The binder covers a surface where hydrophobic and aromatic side chains, many in loops, lie beside positively charged ones. This surface belongs to a bacterial DUF2846 domain-containing protein, and the binder is an 87-residue minibinder.

Target sequence: MSLTLMSVIILLLSGCGRASLPTPEVMKKEIQGFKLPKLPEKGKALVYVVRPEVFGFAIKFNVYIDDEQSTSEMGYTRGQQYIYFNVKPGKHEIKSLAENWAGVNINVKEGDIIFLEQESKMGVVYARNKLYNDYTQLAGKYRVKTLKLGTIIKSDK

Starting binder sequence: DNEPIFQFLAELIQTNPAIAMMYLQAAEIGIGSDQGDTRPSFMDEQLELFQRLLAEAIKNGAPDFIIRQLRRTIRKLRRKMRRVRAQ

Predicted complex (target, then binder):
């Protein structure tokens, strides 16, 4: 059956939930030979934050490490964009600001690469967001390959 | 390059214009409230996207409320671009 048609239908509904991923087989083919644009710096872990949905694509979702202070802002995404930044090993909270604050806890070791998804949801005024830490490496690489680079403010904290 | 966004929205306008309107209204709000990103290349890319969407919507006979929303967003973008260039 047509996986392309099913993928189109899923994409059309993404404003009502998380953007779906293709099958692992499609993702493996798509990322064949792909190299991530950034690897962790020595002594650090690397966090990618990916935002695959079209809904709210012109609205910034600002990403922070550990707190909500302006000095903790690492960058922002619009729809169909990703950013990345290094973090020290250990426990952190990654926070994302849209109409609401969203957050997810992570616990990382030196050399780790993790991928967090920003979900874009309809809000009261514009858009709300939620963060997920449930991507496989395959899914994360697929998103980074198929999305554009957003705006990075800081490379580490 | 906005090609994936264009393809998605152009398809959505045809298959479910009510849902498409939600996407277009959110986009207008994002454009209007984003004072930090006034780079000419970004504004040009957004203008081109909405001009393409408008042309495609007219060609395919999209509902009037879609056409009006697209035109409104284009006017808002052009106004912002004039203000940035006057600075």
């Amino acid at each position: 059956m047509s996986l392309t048609l099913m993928s189109v239908i899923i994409l059309l509904l993404s404003g009502c939930g998380r953007a779906s991923l293709p099958t692992p087989e499609v993702m493996k083919k798509e990322i064949q030979g792909f190299k991530l644009p950034k690897l962790p710096e020595k002594g650090k872990a690397l966090v990618y934050v990916v935002r695959p949905e079209v809904f709210g694509f012109a609205i910034k979702f600002n990403v922070y490490i550990d707190d909500e202070q302006s000095t903790s802002e690492m960058g922002y995404t619009r729809g169909q964009q990703y950013i990345y930044f290094n973090v020290k090993p250990g426990k952190h909270e990654i926070k994302s600001l849209a109409e609401n604050w969203a957050g997810v806890n992570i616990n990382v070791k030196e050399g780790d690469i993790i991928f967090l998804e920003q979900e874009s949801k309809m809000g009261v005024v514009y858009a709300r967001n939620k963060l997920y830490n449930d991507y496989t490496q395959l899914a994360g690489k697929y998103r980074v390959k198929t999305l554009k680079l957003g705006t990075i403010i800081k490379s580490d904290k | 390059d906005n090609e994936p966004i264009f393809q998605f929205l152009a398809e959505l306008i045809q298959t479910n214009p009510a849902i498409a309107m939600m996407y277009l209204q959110a986009a207008e709000i994002g454009i209007g409230s984003d004072q930090g990103d006034t780079r000419p290349s970004f504004m040009d890319e957004q203008l081109e996207l909405f001009q393409r969407l408008l042309a495609e919507a007219i060609k395919n006979g999209a509902p009037d409320f879609i056409i009006r929303q697209l035109r409104r967003t284009i006017r808002k973008l052009r106004r912002k671009m004039r203000r940035v260039r006057a600075q």

All structures and effects here are a model's predictions, plausible but untested by experiment. Each candidate makes a change to the current lead, meaning the best binder so far, beginning with the starting design.

Q: Binder Q46, in helix 3, only grazes target F57. What does Q46L do?

A: Predicted binding is stronger, and Q46L is carried forward. Leucine also just grazes F57, so the contacts do not explain the gain. A nonpolar side chain may simply suit the ring's surroundings.

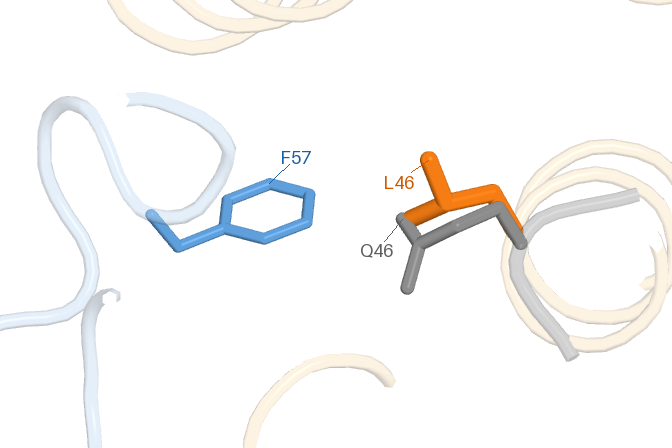
Q46L beside target F57, with the old side chain gray, the new one orange and the target blue. Each close-up shows one of several predicted models, with close polar atoms joined by dashes; the discussion ignores those that don't recur across predictions.

Q: Binder L49, also in helix 3, rests against target F57. How does L49Y fare?

A: This candidate is a far poorer predicted binder, so L49 stays. Tyrosine finds no lasting contact, the binder shifts, and its D1 hydrogen bond to target K148 and D34 salt bridge to target K60 disappear. The larger ring probably cannot fit where leucine does.

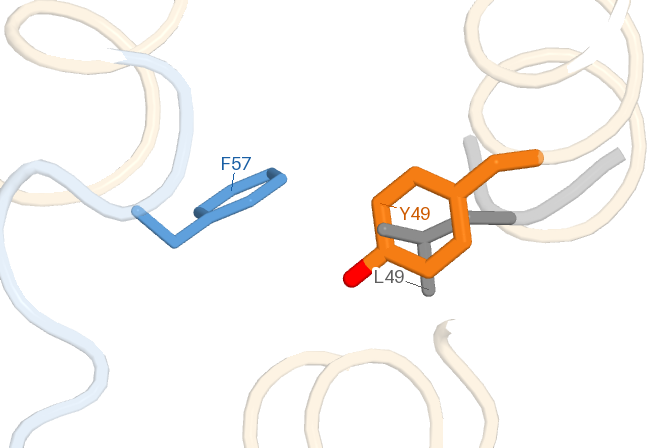
L49Y with target F57.

Q: In helix 2, binder A26 contacts target F55. What follows from A26V?

A: The change is expected to enhance affinity and joins the current lead. Valine keeps F55 and reaches target M122 and Y126, while the binder repositions and its M22 meets F55. The added methyl groups seem to fill spare hydrophobic space.

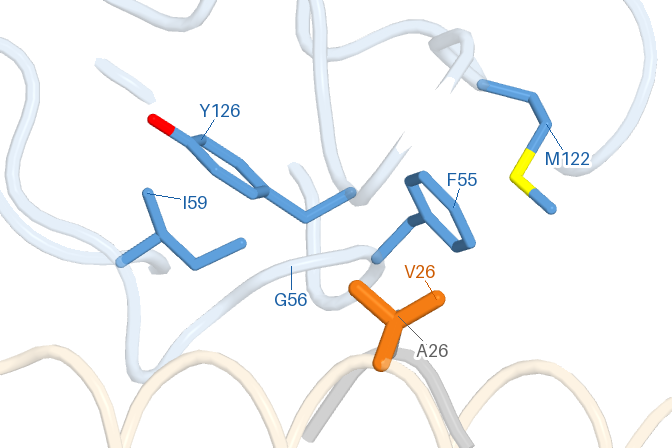
A26V among target F55, M122 and Y126.

Q: Binder F42, in helix 3, lies against target R78. What happens when F42Y adds a hydroxyl?

A: The candidate is predicted to bind better and becomes the current lead. The ring still lies against R78, but binder Q35 gains hydrogen bonds to target N62 and the K60 backbone. These may outweigh the loss of binder D34's salt bridges to target K60 and R78, and of binder I5's contact with target Q80. The hydroxyl's own role is unclear.

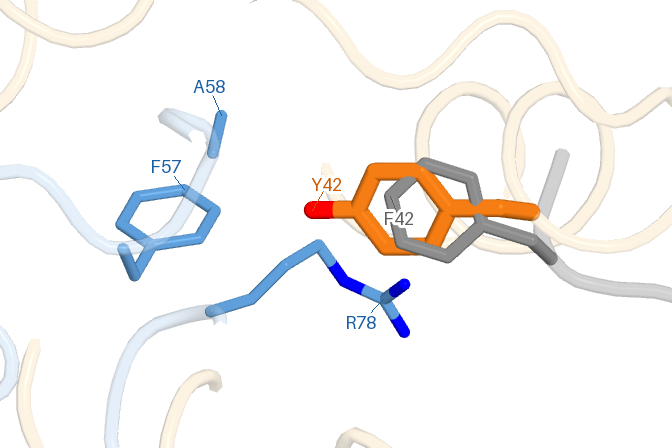
F42Y with target F57, A58 and R78.

Q: Binder loop residue Q35 now touches target I59 and Y126 and hydrogen-bonds to target K60 and N62. What is the effect of Q35N?

A: Predicted binding is weaker, and Q35 remains. Asparagine holds none of these contacts, presumably because it is one carbon shorter. Binder D34 regains its salt bridges and binder Y42 hydrogen-bonds to target R78, apparently without making up the difference.

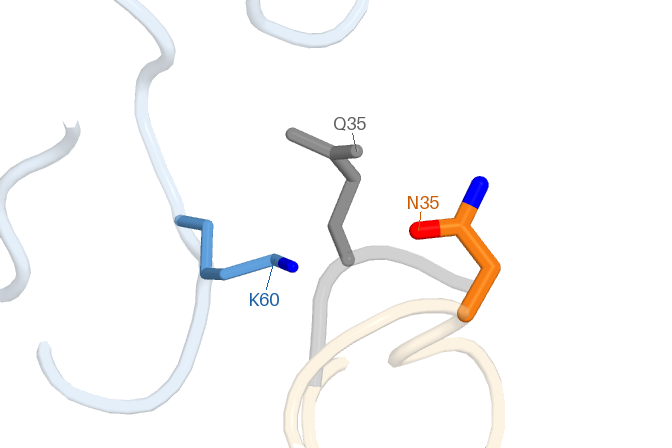
Q35N near target K60, with the old binder overlaid on the new pose.

Q: Binder I19, in helix 2, lightly brushes target L12. How does I19V compare?

A: Predicted binding is about the same, and the current lead stands. Valine settles against target L12, but that contact seems to add little.

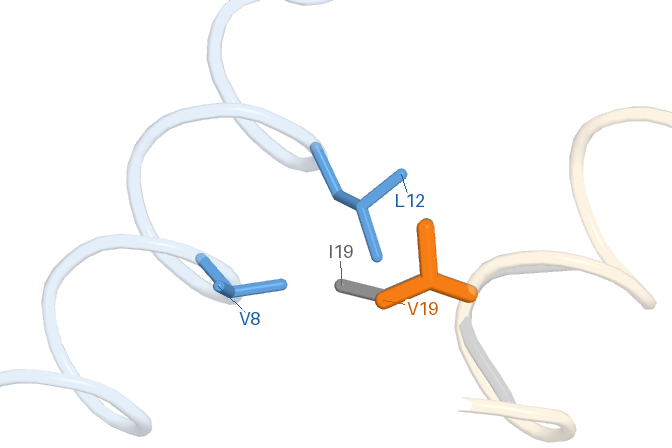
I19V near target V8 and L12, with the old binder overlaid on the new pose.

Q: Binder I31, in helix 2, has marginal contact with target A58. What does its isomer do in I31L?

A: The calculation disfavors it, so I31 stays. Leucine makes no persistent contact with the target. So small a contact loss hardly explains the result, though the different branching might disturb the binder's own packing.

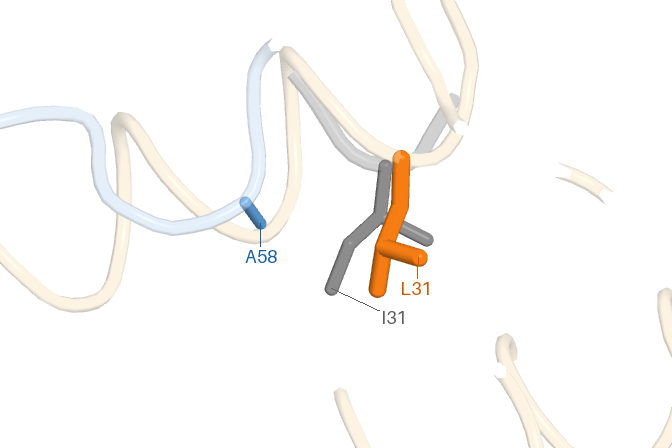
I31L beside target A58.

Q: Binder Y23, in helix 2, sits against target G15, V54 and F55 and hydrogen-bonds to the G15 backbone. What comes of Y23D?

A: The candidate is predicted to bind much worse and is dropped. Aspartate keeps F55 and hydrogen-bonds to target S14, but loses G15 and V54, while binder Q35 loses its hydrogen bonds. A short, charged group is probably a poor substitute for a ring on this hydrophobic patch.

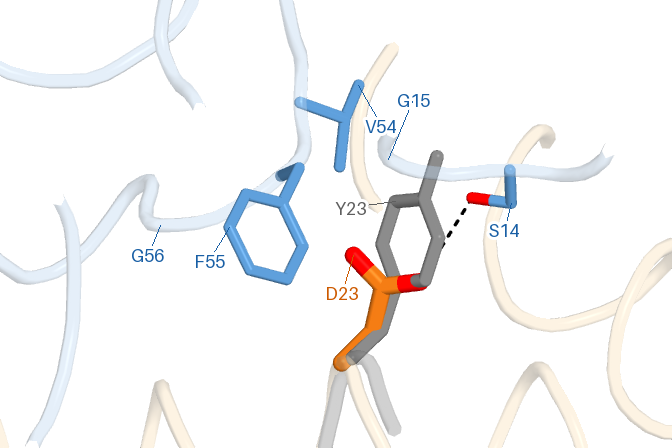
Y23D with target S14, G15, V54 and F55.

Q: Binder Q35 reaches from its loop to target I59, K60, N62 and Y126. How does Q35R fare?

A: Expected affinity is essentially unchanged, so glutamine stays. Arginine preserves those contacts, adds target L97 and A98, and hydrogen-bonds to the L97 backbone. Taken with Q35N, this suggests that the position needs sufficient reach and hydrogen-bonding groups, with little to gain from extra length.

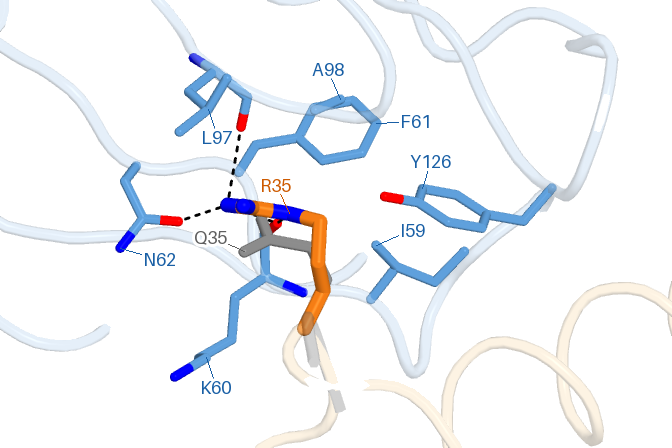
Q35R among target I59, K60, N62, L97, A98 and Y126.

Q: Binder A27, in helix 2, lies against target F57. What does A27V do?

A: It is expected to reduce affinity greatly, and alanine is retained. Valine still contacts F57, and binder L46 now presses on that ring too, so the contacts alone give no explanation. A branched side chain may crowd a tight spot or strain the helix.

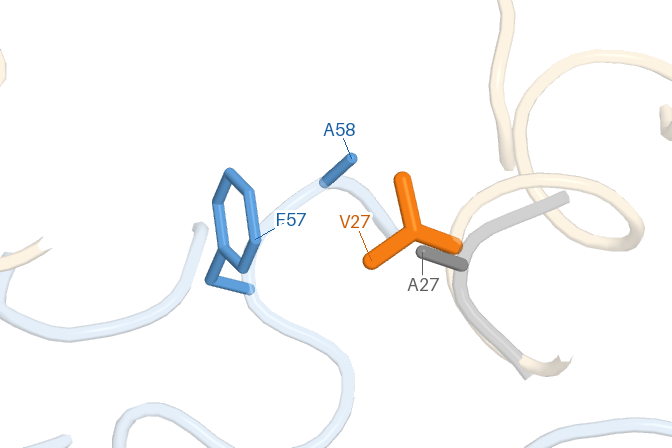
A27V beside target F57 and A58.

Q: Binder Y42, in helix 3, rests on target R78. What happens when Y42D places a negative charge there?

A: Predicted binding is far weaker, so Y42 stays. Aspartate forms a salt bridge with R78, as does binder E45 with target K148, but binder D37 loses its contacts with target K60 and Y76. An aromatic ring against the arginine seems to support this region better than charge pairing does.

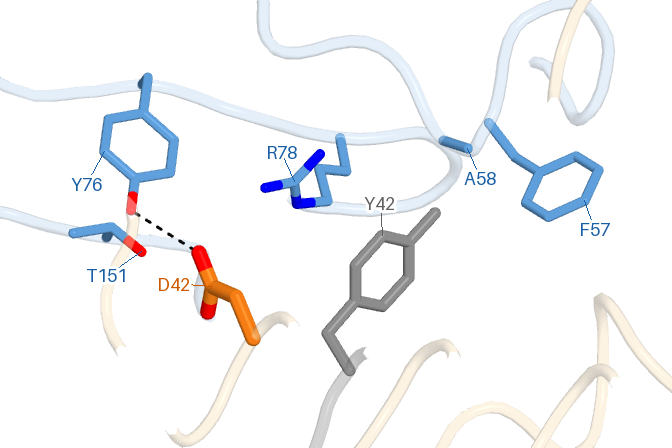
Y42D with target F57, A58, Y76 and R78.

Q: Binder loop residue D37 touches target K60 and Y76, hydrogen-bonds to Y76 and forms a salt bridge with target R78. What is the effect of D37N?

A: The calculation strongly disfavors it, and D37 is kept. The model cannot place this candidate reliably, so its contacts are unknown. Since asparagine is similar in size but neutral, the negative charge near K60 and R78 is probably what matters.

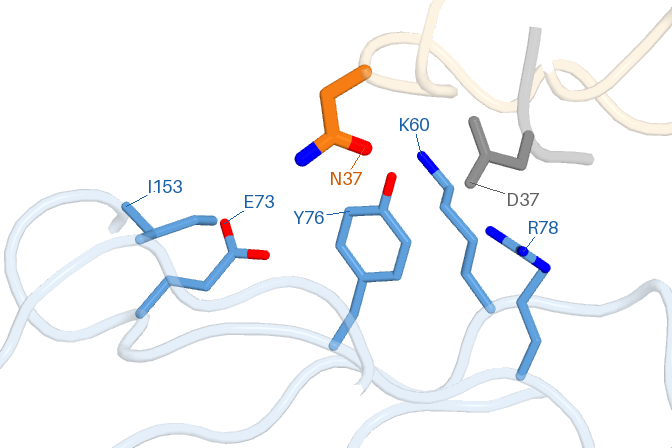
D37N overlaid on the earlier design's pose, near target K60, Y76 and R78.

Q: Binder L12, in helix 1, makes no consistent contact with the target. How does L12E compare?

A: It is a poorer predicted binder and is set aside. Glutamate does not engage the target either, leaving the loss unexplained by contacts. Leucine may help hold the binder's helices together.

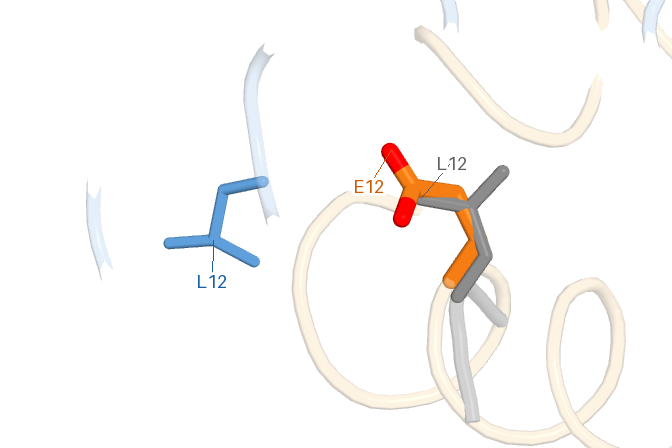
Binder change L12E with the target's own L12.

Q: Binder G30, in helix 2, just reaches target I59. What follows from G30L?

A: The candidate is predicted to bind far worse, and glycine remains. No dependable arrangement of the complex emerges. The helix probably passes too close to the target here to accommodate leucine.

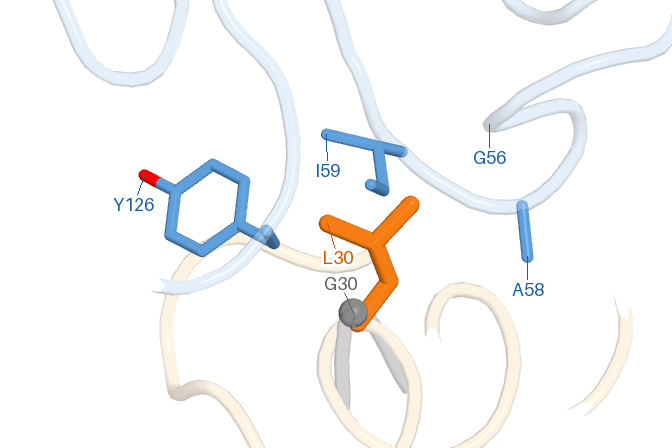
G30L overlaid on the earlier design's pose, near target G56, A58, I59 and Y126.

Q: Binder I19, in helix 2, skims target L12. What does a charge do here, in I19E?

A: It makes no appreciable difference to predicted binding, and I19 stays. Glutamate has no stable target partner. With valine also tolerated, this position appears peripheral.

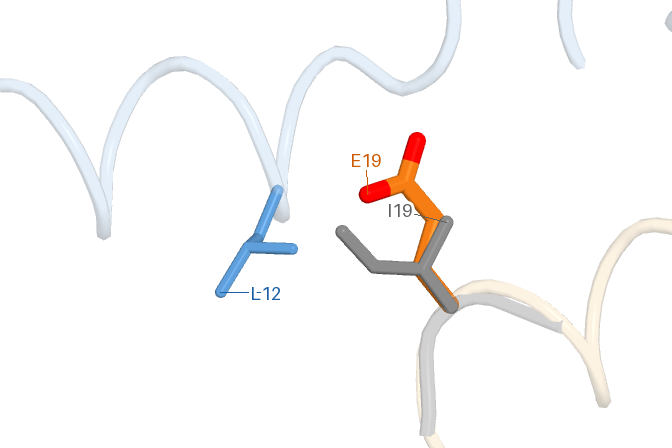
I19E beside target L12.

Q: Binder G30, in helix 2, makes only glancing contact with target I59. How does G30Y fare?

A: A large drop in affinity is expected, so the change is discarded. As with leucine, the model finds no trustworthy placement. Both results suggest a lack of room for bulk, whether aliphatic or aromatic.

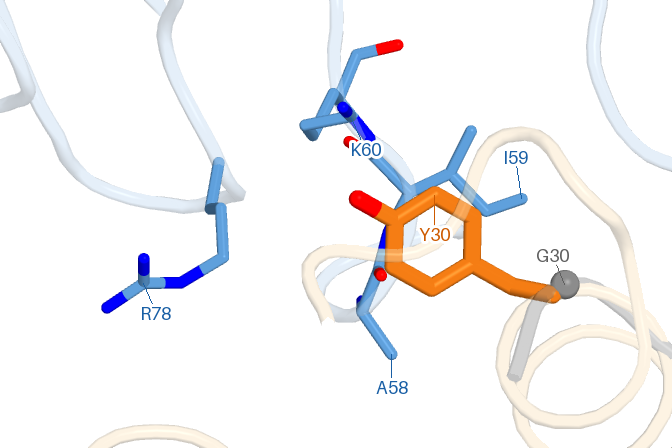
G30Y overlaid on the earlier design's pose, near target A58, I59, K60 and R78.

Q: Binder L12, in helix 1, has no regular partner on the target. What comes of L12V?

A: Predicted binding is much weaker, and leucine is retained. Valine also lacks a partner, while binder V26 loses target M122 and binder Q35 loses target Y126. Taken with L12E, this points to an indirect structural role that needs leucine's shape as well as its nonpolar character.

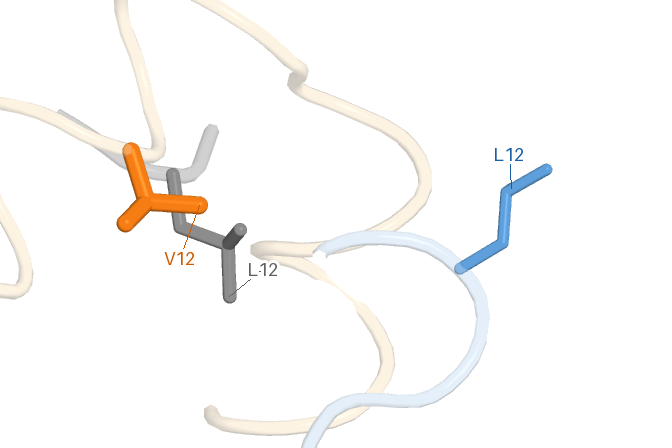
Binder change L12V with the target's own L12.

Q: Binder Y23, in helix 2, contacts target G15, V54 and F55, with a hydrogen bond to the G15 backbone. What happens when Y23F removes its hydroxyl?

A: The candidate is a much poorer predicted binder, so Y23 stays. Phenylalanine keeps V54 and F55 but loses G15, and binder Q35 loses part of its network, including its hydrogen bond to target N62. Together with Y23D, this suggests that the ring must deliver a hydroxyl to the target backbone.

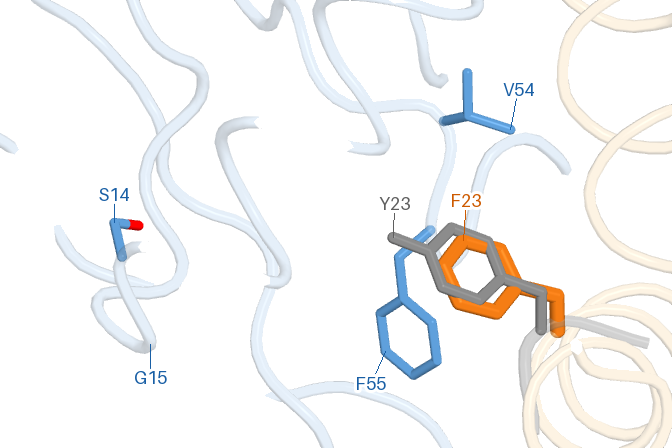
Y23F with target S14, G15, V54 and F55.

The best design overall combines Q46L, A26V and F42Y. It is predicted to bind far better than the start, with a confidently modelled interface.

Final binder sequence: DNEPIFQFLAELIQTNPAIAMMYLQVAEIGIGSDQGDTRPSYMDELLELFQRLLAEAIKNGAPDFIIRQLRRTIRKLRRKMRRVRAQ

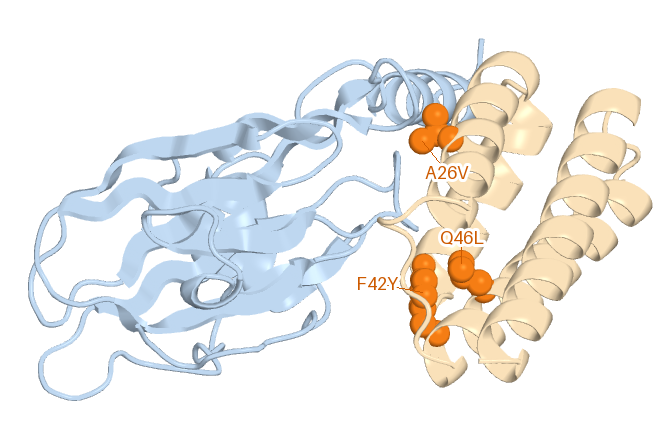
The final complex, with the target pale blue, the binder pale orange and the changed side chains as orange spheres.

The predictions favor a binder that covers target V54, F55 and F57 with closely fitted nonpolar side chains. Binder I5, F8, L9, A27, L49 and F50 supply much of this cover, with leucine preferred over glutamine nearby at 46. Valine at binder position 26 extends it to target M122 and Y126, and tyrosine at 23 combines ring packing with a hydrogen bond to target G15.

On the polar side, the calculation favors a negative charge at binder position 37 and an aromatic ring at 42, preferably tyrosine, both against target R78. Binder position 35 calls for a long hydrogen-bonding side chain, glutamine or arginine, to engage target K60 and N62.

Binder position 19 tolerates the changes tried. The predictions argue against adding bulk at binder positions 27, 30 or 49, shortening 35, neutralizing 37, trading the ring at 23 or 42 for aspartate, or removing the hydroxyl at 23. They also favor keeping binder L12 and I31, even though these make little or no contact with the target.